Designing a minibinder for an AMPK-type glycogen-binding domain

A phenylalanine in a loop, accompanied by two tryptophans and a cysteine, marked the binding site on the target, an AMP-activated protein kinase glycogen-binding domain-containing protein. All structures and outcomes described here were predicted computationally, and none was tested by experiment.

Target sequence: MDKTNKQKNKRRKITFTLEDIEAKEVHLVGNFNDWNVGAHPMKNVGNGKWRKQLALPTGKYEYKFMVDGYWMVDPANEQTCPNCFGTYNSIVSLIV

Starting minibinder, 82 residues: SSSIAVALAREIVAGLGSDKESLIEDIAEFLSKQGVRSLAEANEVKDELFDFLESKGMGEQSKAQLRATLAVVIAREAKAEQ

A model of the two together, with the target as the first chain:
């Protein structure tokens, strides 16, 4: 019980990156933060690059960027899924 | 649904990057019944709007994304006036 439960609950580090975006604010938004735009502001690392690192359990996650008030899929990630709005969310899978 | 309610619904749905007519119609139906005539008024009744959309099959993740969108659309409109 102890070993398997600890392994199942272990978080994995993942870095989200958005490049070539000149903006005042970029936010990482997804099911990992209940789609709360304010929860994960991204760090401007210069030259139009933005980064945010999270520690997440294994699983499948849907996300988008909010760039100065506009939704944007992750352009560096070809994996998407449809949503009920007739658009797409980016997806990432964190596996062992 | 009133023409004002449809226009507001379309503006909200455009904030999602969407032009999905069935979603616009659902939101417009609710806003019309509530007599909503502005984004500010829509925001005042947003929890009731989300309950209505849940009754139409919208799940919690989609409701959360729409909630975020409504807040952003309102904030963007306020900034555009400056």
């Amino acid at each position: 019980m102890d070993k398997t439960n600890k392994q199942k609950n272990k978080r994995r580090k993942i870095t989200f990156t958005l490049e070539d975006i000149e903006a005042k604010e970029v936010h990482l938004v997804g099911n990992f933060n209940d789609w709360n735009v304010g929860a994960h502001p991204m760090k401007n690392v210069g030259n139009g690059k933005w980064r945010k690192q999270l520690a997440l359990p294994t699983g499948k996650y849907e996300y988008k960027f909010m760039v100065d008030g506009y939704w944007m899929v992750d352009p560096a990630n070809e994996q998407t899924c449809p949503n009920c709005f007739g658009t797409y969310n980016s997806i990432v899978s964190l596996i062992v | 649904s009133s023409s004002i309610a449809v226009a507001l619904a379309r503006e909200i749905v455009a904030g999602l990057g969407s032009d999905k007519e069935s979603l616009i119609e659902d939101i417009a139906e609710f806003l019309s019944k509530q007599g909503v005539r502005s984004l500010a008024e829509a925001n005042e009744v947003k929890d009731e709007l989300f309950d209505f959309l849940e009754s139409k099959g919208m799940g919690e993740q989609s409701k959360a994304q729409l909630r975020a969108t409504l807040a952003v659309v309102i904030a963007r409109e306020a900034k555009a006036e400056q």

In the starting model, the binder's Leu16, Ser18, Lys20, Leu23, Met58 and Ser62 gathered around that phenylalanine, the target's Phe85. The binder's fourth helix ran across target residues Trp35, Trp71, Met66, Gly69 and Tyr70. Each variant was made from the best design so far, called the baseline, and compared with it.

1. Our calculations indicated that Q65E/R76E strongly disfavored complex formation. In the binder's fourth helix, Gln65 had packed against the target's Trp35, Trp71 and Phe85, while Arg76 lay on target Tyr70 and hydrogen-bonded to the Gly69 backbone. The variant had no reliable pose. Burying a carboxylate among aromatic rings or losing the arginine's hydrogen bond could each have been costly.

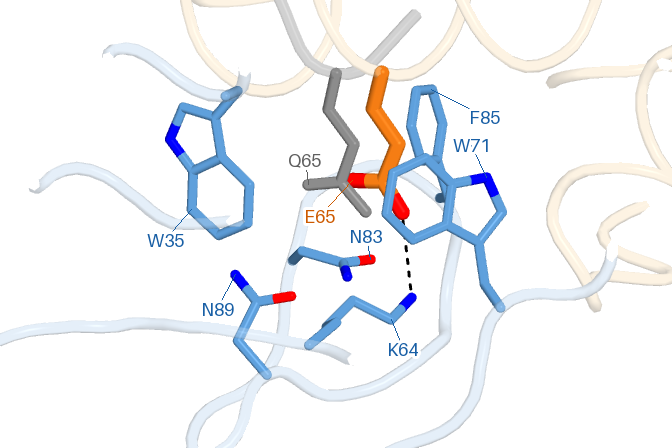
Q65E near target residues Trp35, Trp71 and Phe85, with the old side chain in gray, the new one in orange and the target's residues in blue. Only one of the repeated predictions is pictured each time, with dashes for its possible hydrogen bonds; the text goes by what most predictions agree on, which may be fewer bonds.

2. In the T69E variant, predicted recognition of the target was much poorer. Thr69, in the same binder helix, had hydrogen-bonded to the target's Trp71, and with glutamate the model could not place the binder with confidence. The starting arrangement may have depended on that short polar side chain.

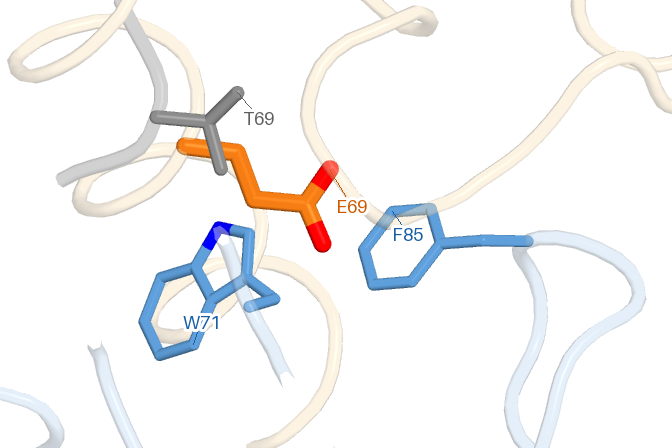
T69E beside the target's Trp71 and Phe85.

3. According to the prediction, L16W/A68F bound far worse than the baseline. Leu16 in the binder's first helix had rested on target Phe85, and Ala68 in the fourth on target Trp71. No dependable complex emerged. Either large ring might have crowded a place where a smaller side chain already reached the target.

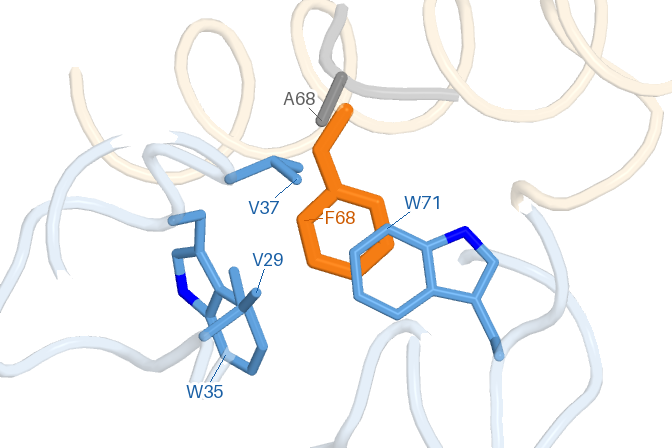
A68F among target residues Val29, Trp35, Val37 and Trp71.

4. When T69L was compared with the baseline, predicted binding favored the baseline by a wide margin. The pose became uncertain, and leucine had no hydroxyl to maintain the binder's hydrogen bond from Thr69 to target Trp71. With both a charged and a hydrophobic replacement faring poorly, threonine's size and polarity seemed well matched to the starting pose.

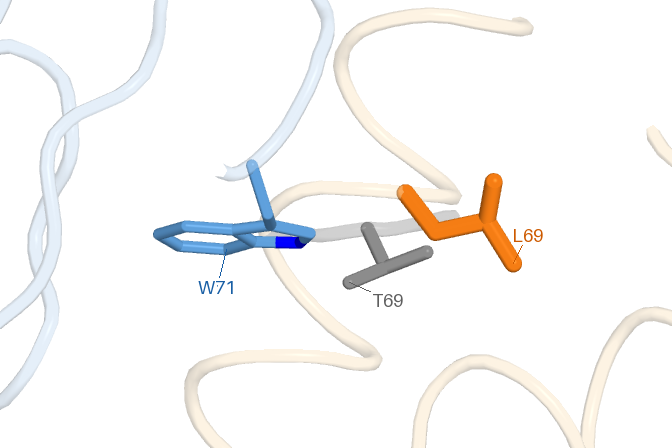
T69L overlaid on the baseline pose, next to the target's Trp71.

5. With A68S, the binder was predicted to grip the target better. Its Ala68 had packed against target Trp71, whereas Ser68 hydrogen-bonded to the backbone of target Trp35. Serine probably suited this spot because it added a polar partner for the backbone with little extra bulk. The variant became the baseline.

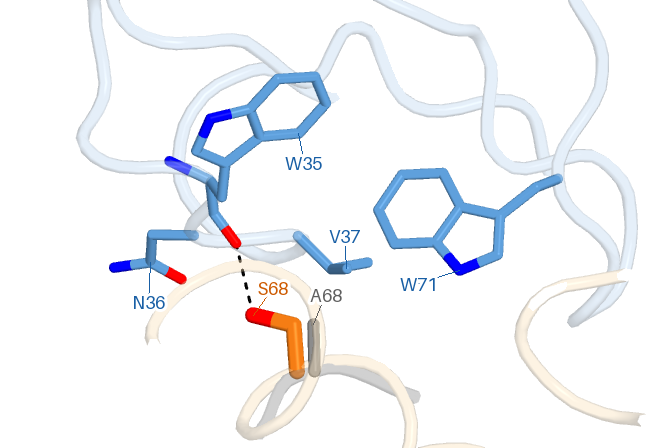
A68S with target residues Trp35, Asn36, Val37 and Trp71.

6. M58Y emerged as a probable large improvement in binding. In a binder loop, Met58 had touched the target's Cys84 and Phe85, but Tyr58 touched only Cys84. Elsewhere, binder Gln65 gained a hydrogen bond to target Asn89, binder Leu66 reached Phe85, and binder Ala64 met target Asp34. The binder's Ser18 and Lys20 stopped packing on Phe85, and its Gln61 lost a hydrogen bond to target Trp35. The benefit seemed to come from this resettling of the interface, and M58Y was carried forward.

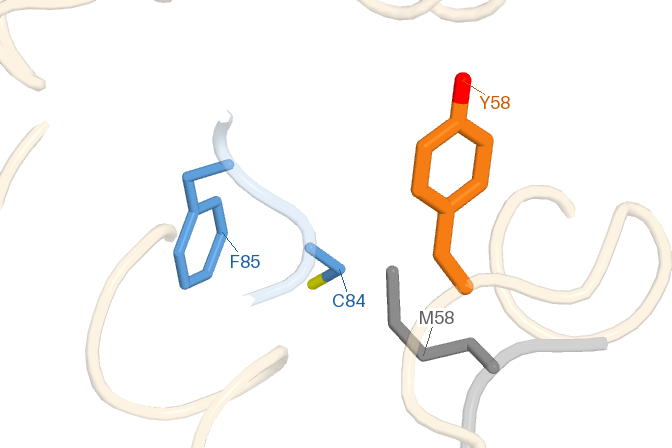
M58Y beside the target's Cys84 and Phe85.

7. Calculations indicated that G59I/V72E greatly hindered association. Binder loop position 59 only grazed target Cys84 with either residue. In the fourth helix, Val72 had covered the target's Gly69 and Trp71, while Glu72 lay against its Val37 and Met66, a presumably poor setting for a charge. Binder Glu60 gained contacts with target Asn83 and Cys84, but binder Ala64 left target Trp35. Losing the flexible glycine may also have mattered.

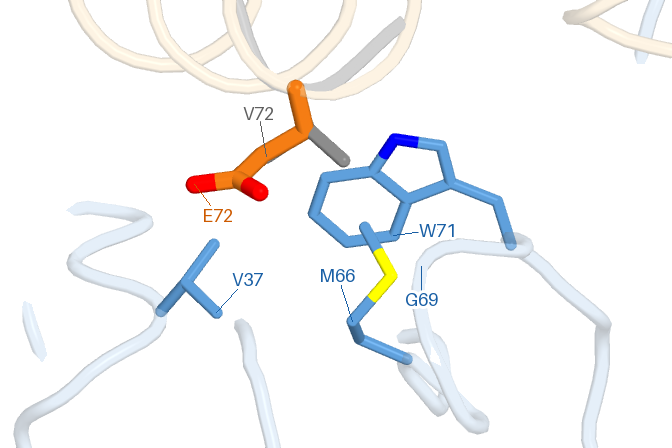
V72E among target residues Val37, Met66, Gly69 and Trp71.

8. In the S62R variant, computed recognition of the target fell sharply. The binder's loop residue Ser62 had only brushed target Trp35, and arginine left the binding mode unresolved. A long, charged side chain may have found no room so close to the aromatic rings.

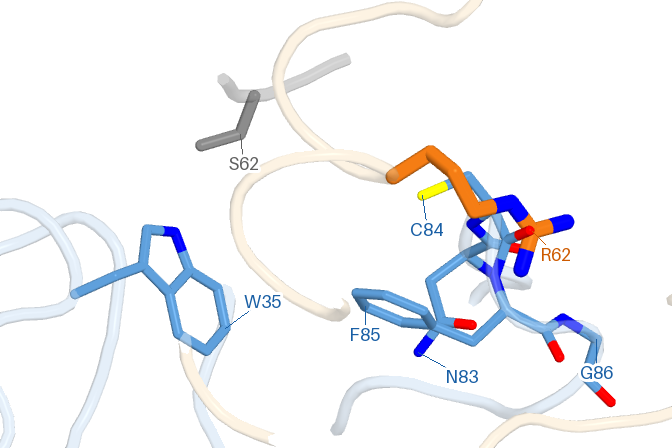
S62R superimposed on the baseline pose, near the target's Trp35, Cys84 and Phe85.

9. The prediction had L66R binding much more weakly than the baseline. Leu66, in the binder's fourth helix, had packed against target Phe85, and no credible pose was found with arginine. The mutation probably put a charge where the ring needed nonpolar cover.

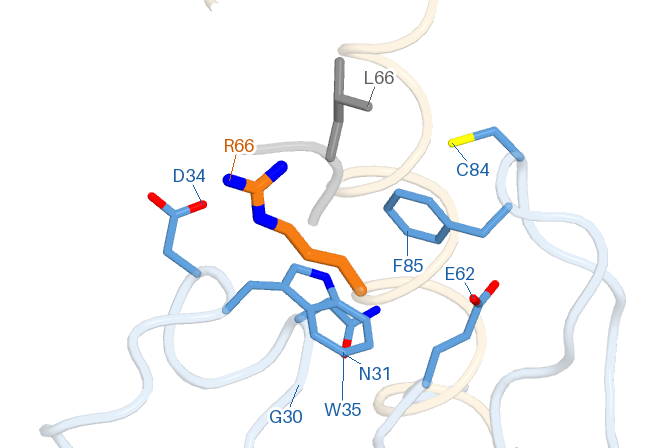
L66R placed on the baseline pose, with target residues Trp35, Glu62, Cys84 and Phe85.

10. Between L23E and the baseline, the predicted advantage in binding lay heavily with the baseline. Leu23 had met target Phe85 from the binder's second helix, and the glutamate variant could not be docked with any certainty. A carboxylate would be expected to lose water there without finding a compensating partner.

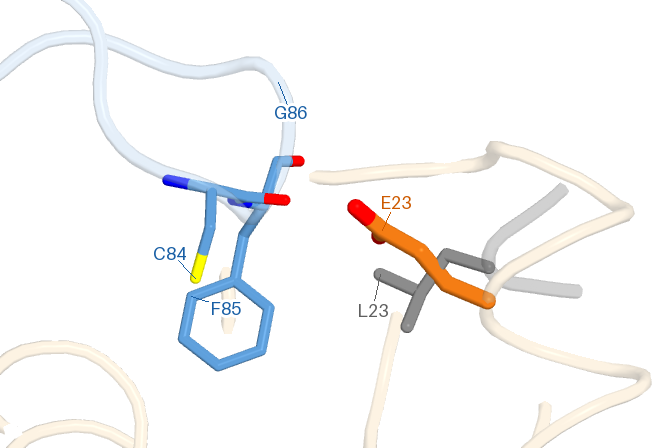
L23E near the target's Cys84, Phe85 and Gly86.

11. With L66Y/R76W, the modelled grip on the target was far worse. Binder Tyr66 kept leucine's contact with target Phe85 and added Cys84. Binder Trp76 exchanged arginine's packing on target Tyr70 and hydrogen bond to the Gly69 backbone for contacts with target Glu25 and Asp68, including a bond to the latter's backbone. Meanwhile, binder Lys20 lost its bond to the Cys84 backbone and binder Gln65 left Phe85. The larger rings apparently displaced useful interactions as they made new ones.

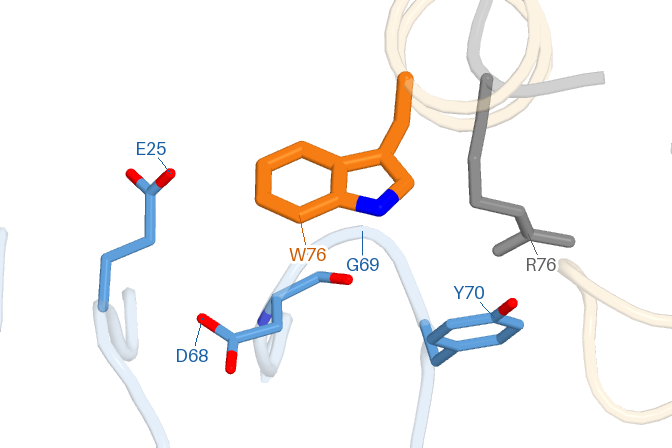
R76W with target residues Glu25, Asp68, Gly69 and Tyr70.

12. L23M/S62L amounted to a probable severe impairment of binding. The binder's Leu23 had packed on target Phe85, its Ser62 had scarcely reached target Trp35, and the variant gave no trustworthy complex. Both replacements were nonpolar, which suggested a problem of shape or space at one position or both.

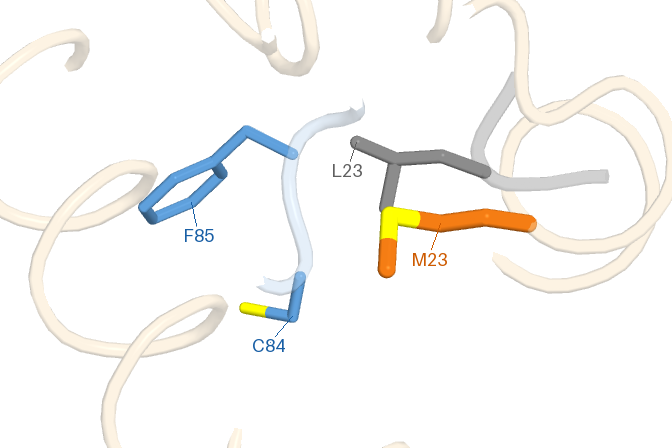
L23M laid over the baseline pose, beside the target's Cys84 and Phe85.

13. Our calculations indicated that V73L was highly unfavorable to complex formation. Val73, in the binder's fourth helix, had made only glancing contact with target Trp71, yet leucine left the binder's placement in doubt. The contacts did not explain so large an effect.

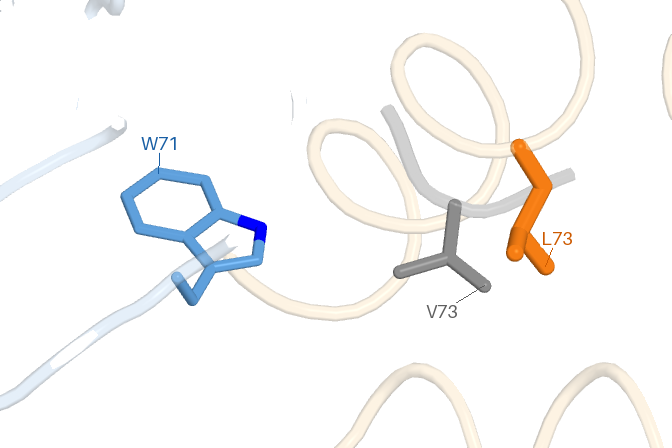
V73L overlaid on the baseline pose, near the target's Trp71.

14. In the L23Y variant, recognition was predicted to be much poorer. Again, a defined contact between binder Leu23 and target Phe85 gave way to an uncertain pose. Taken with the glutamate and methionine variants, this suggested that the position needed leucine's branched shape as well as its hydrophobicity.

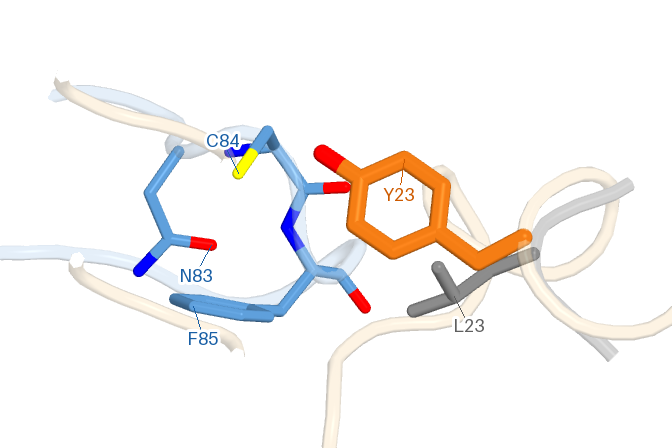
L23Y superimposed on the baseline pose, with the target's Asn83, Cys84 and Phe85.

15. According to the model, Q65E/L70F bound far less well than the baseline. Binder Gln65 had packed on target Trp35 and Phe85 and hydrogen-bonded to Asn89, while binder Leu70 also touched Phe85. No convincing pose remained. Both variants containing Q65E had now fared badly, although a second mutation in each prevented assigning the loss to glutamate alone.

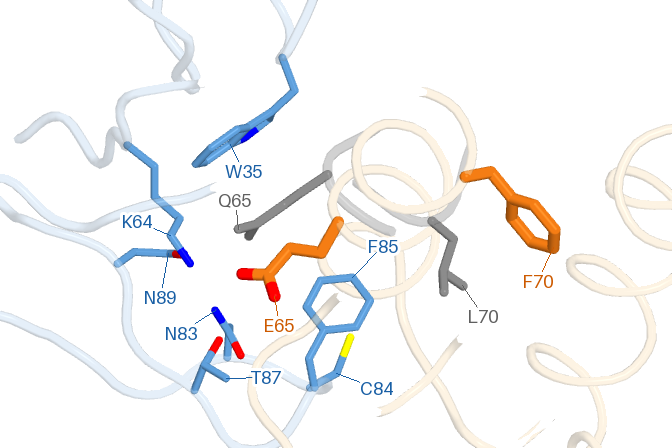
Q65E/L70F placed on the baseline pose, among target residues Trp35, Lys64, Phe85 and Asn89.

16. Set against the baseline, Q61L was at a large disadvantage in predicted binding. The binder's loop residue Gln61 had been only marginally in contact with target Pro82, but the leucine variant had no well-defined position on the target. A polar side chain may have suited this edge, though the slight contact offered little explanation.

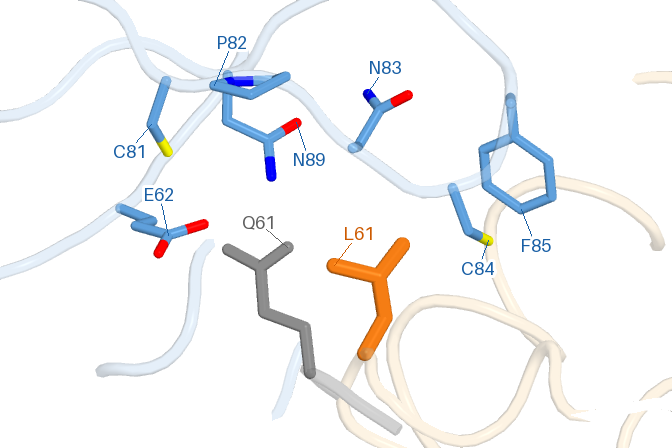
Q61L near target residues Glu62, Pro82, Asn83 and Cys84.

17. With Y58H/T69E, the binder was expected to hold the target about as well as before. Its His58 lost tyrosine's contact with target Cys84, which binder Leu66 now touched, and its Gln65 left target Phe85. Binder Glu69 packed on target Trp71 and Phe85, as threonine had, and added a salt bridge to target Lys64. In this baseline, position 69 bonded to Trp71 through its own backbone, and glutamate preserved that bond, perhaps explaining the contrast with variant 2. Gains and losses may have cancelled, and the baseline was retained.

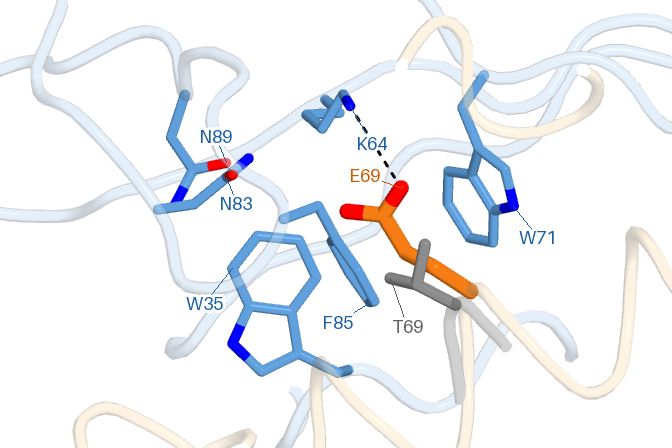
T69E with target residues Lys64, Trp71 and Phe85.

18. Q65Y represented a probable impairment of binding. Binder Tyr65 kept glutamine's contacts with the target's Trp35, Phe85 and Asn89, reached Cys84 and hydrogen-bonded to Asn83. However, neighboring binder residue Ala64 came away from Trp35. The ring may have lifted the helix, and the baseline stayed unchanged.

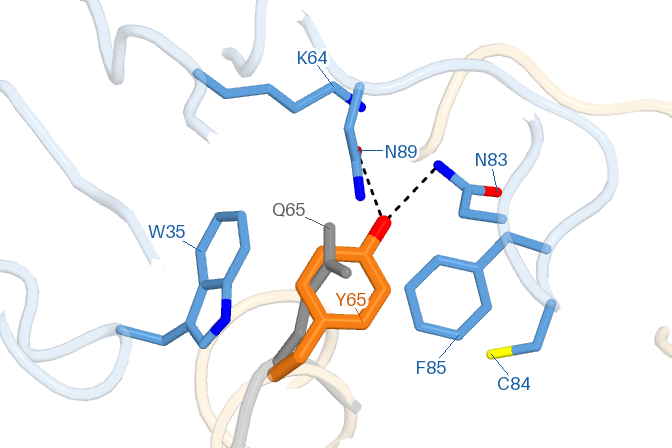
Q65Y among target residues Trp35, Asn83, Cys84, Phe85 and Asn89.

19. Calculations indicated that D47N/K79E favored complex formation. Neither position, in the binder's third and fourth helices respectively, made a lasting contact with the target before or after mutation. Binder Lys20 gained packing on target Phe85 and Gly86, while binder Ser68 lost packing on target Trp35 but kept its hydrogen bond. The effect was presumably indirect and could not be credited to either mutation alone. Both were kept.

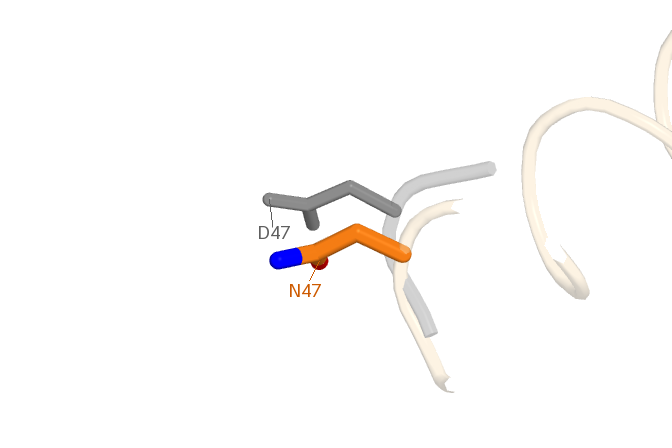
D47N, with no target residue close enough to be drawn.

The best design was this last variant, which carried D47N/M58Y/A68S/K79E. It had a confidently modelled interface and was predicted to bind far better than the starting design.

Final sequence: SSSIAVALAREIVAGLGSDKESLIEDIAEFLSKQGVRSLAEANEVKNELFDFLESKGYGEQSKAQLRSTLAVVIAREAEAEQ

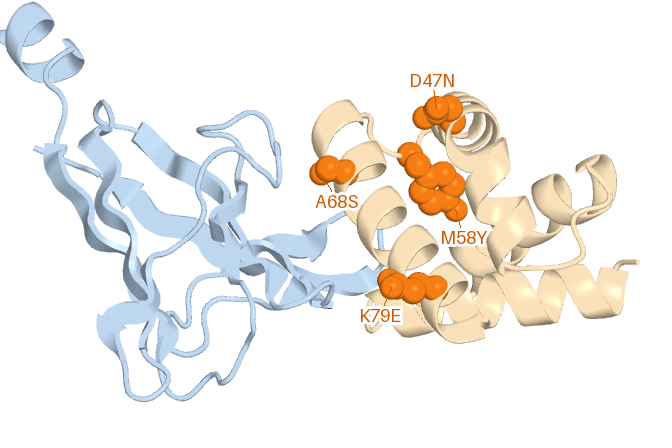
The final complex, with the target in pale blue, the binder in pale orange and the side chains that differ from the start as orange spheres.

For this target, the predictions favored surrounding Phe85 with leucines at binder positions 16, 23, 66 and 70. Binder Ser18 and Lys20 hydrogen-bonded to the backbone of the same target loop, and tyrosine was preferred at binder position 58, against target Cys84.

Along the fourth helix, the models favored mostly compact side chains: Ala64 on target Trp35, Ser68 bonding to its backbone, Gln65 reaching target Asn89, and Thr69 and Val72 over target Trp71. Binder Arg76 held the far end at target Gly69 and Tyr70. Glutamate at position 69 was tolerated only in a later baseline, together with His58, where it paired with target Lys64.

The predictions argued against unpartnered charges near Phe85, bulkier residues at binder positions 62, 65, 68 and 73, and replacing binder Leu23 or Gln61, although some of this evidence came from paired mutations. Additional contacts did not reliably improve predicted binding, and even residues that hardly touched the target could be sensitive to change.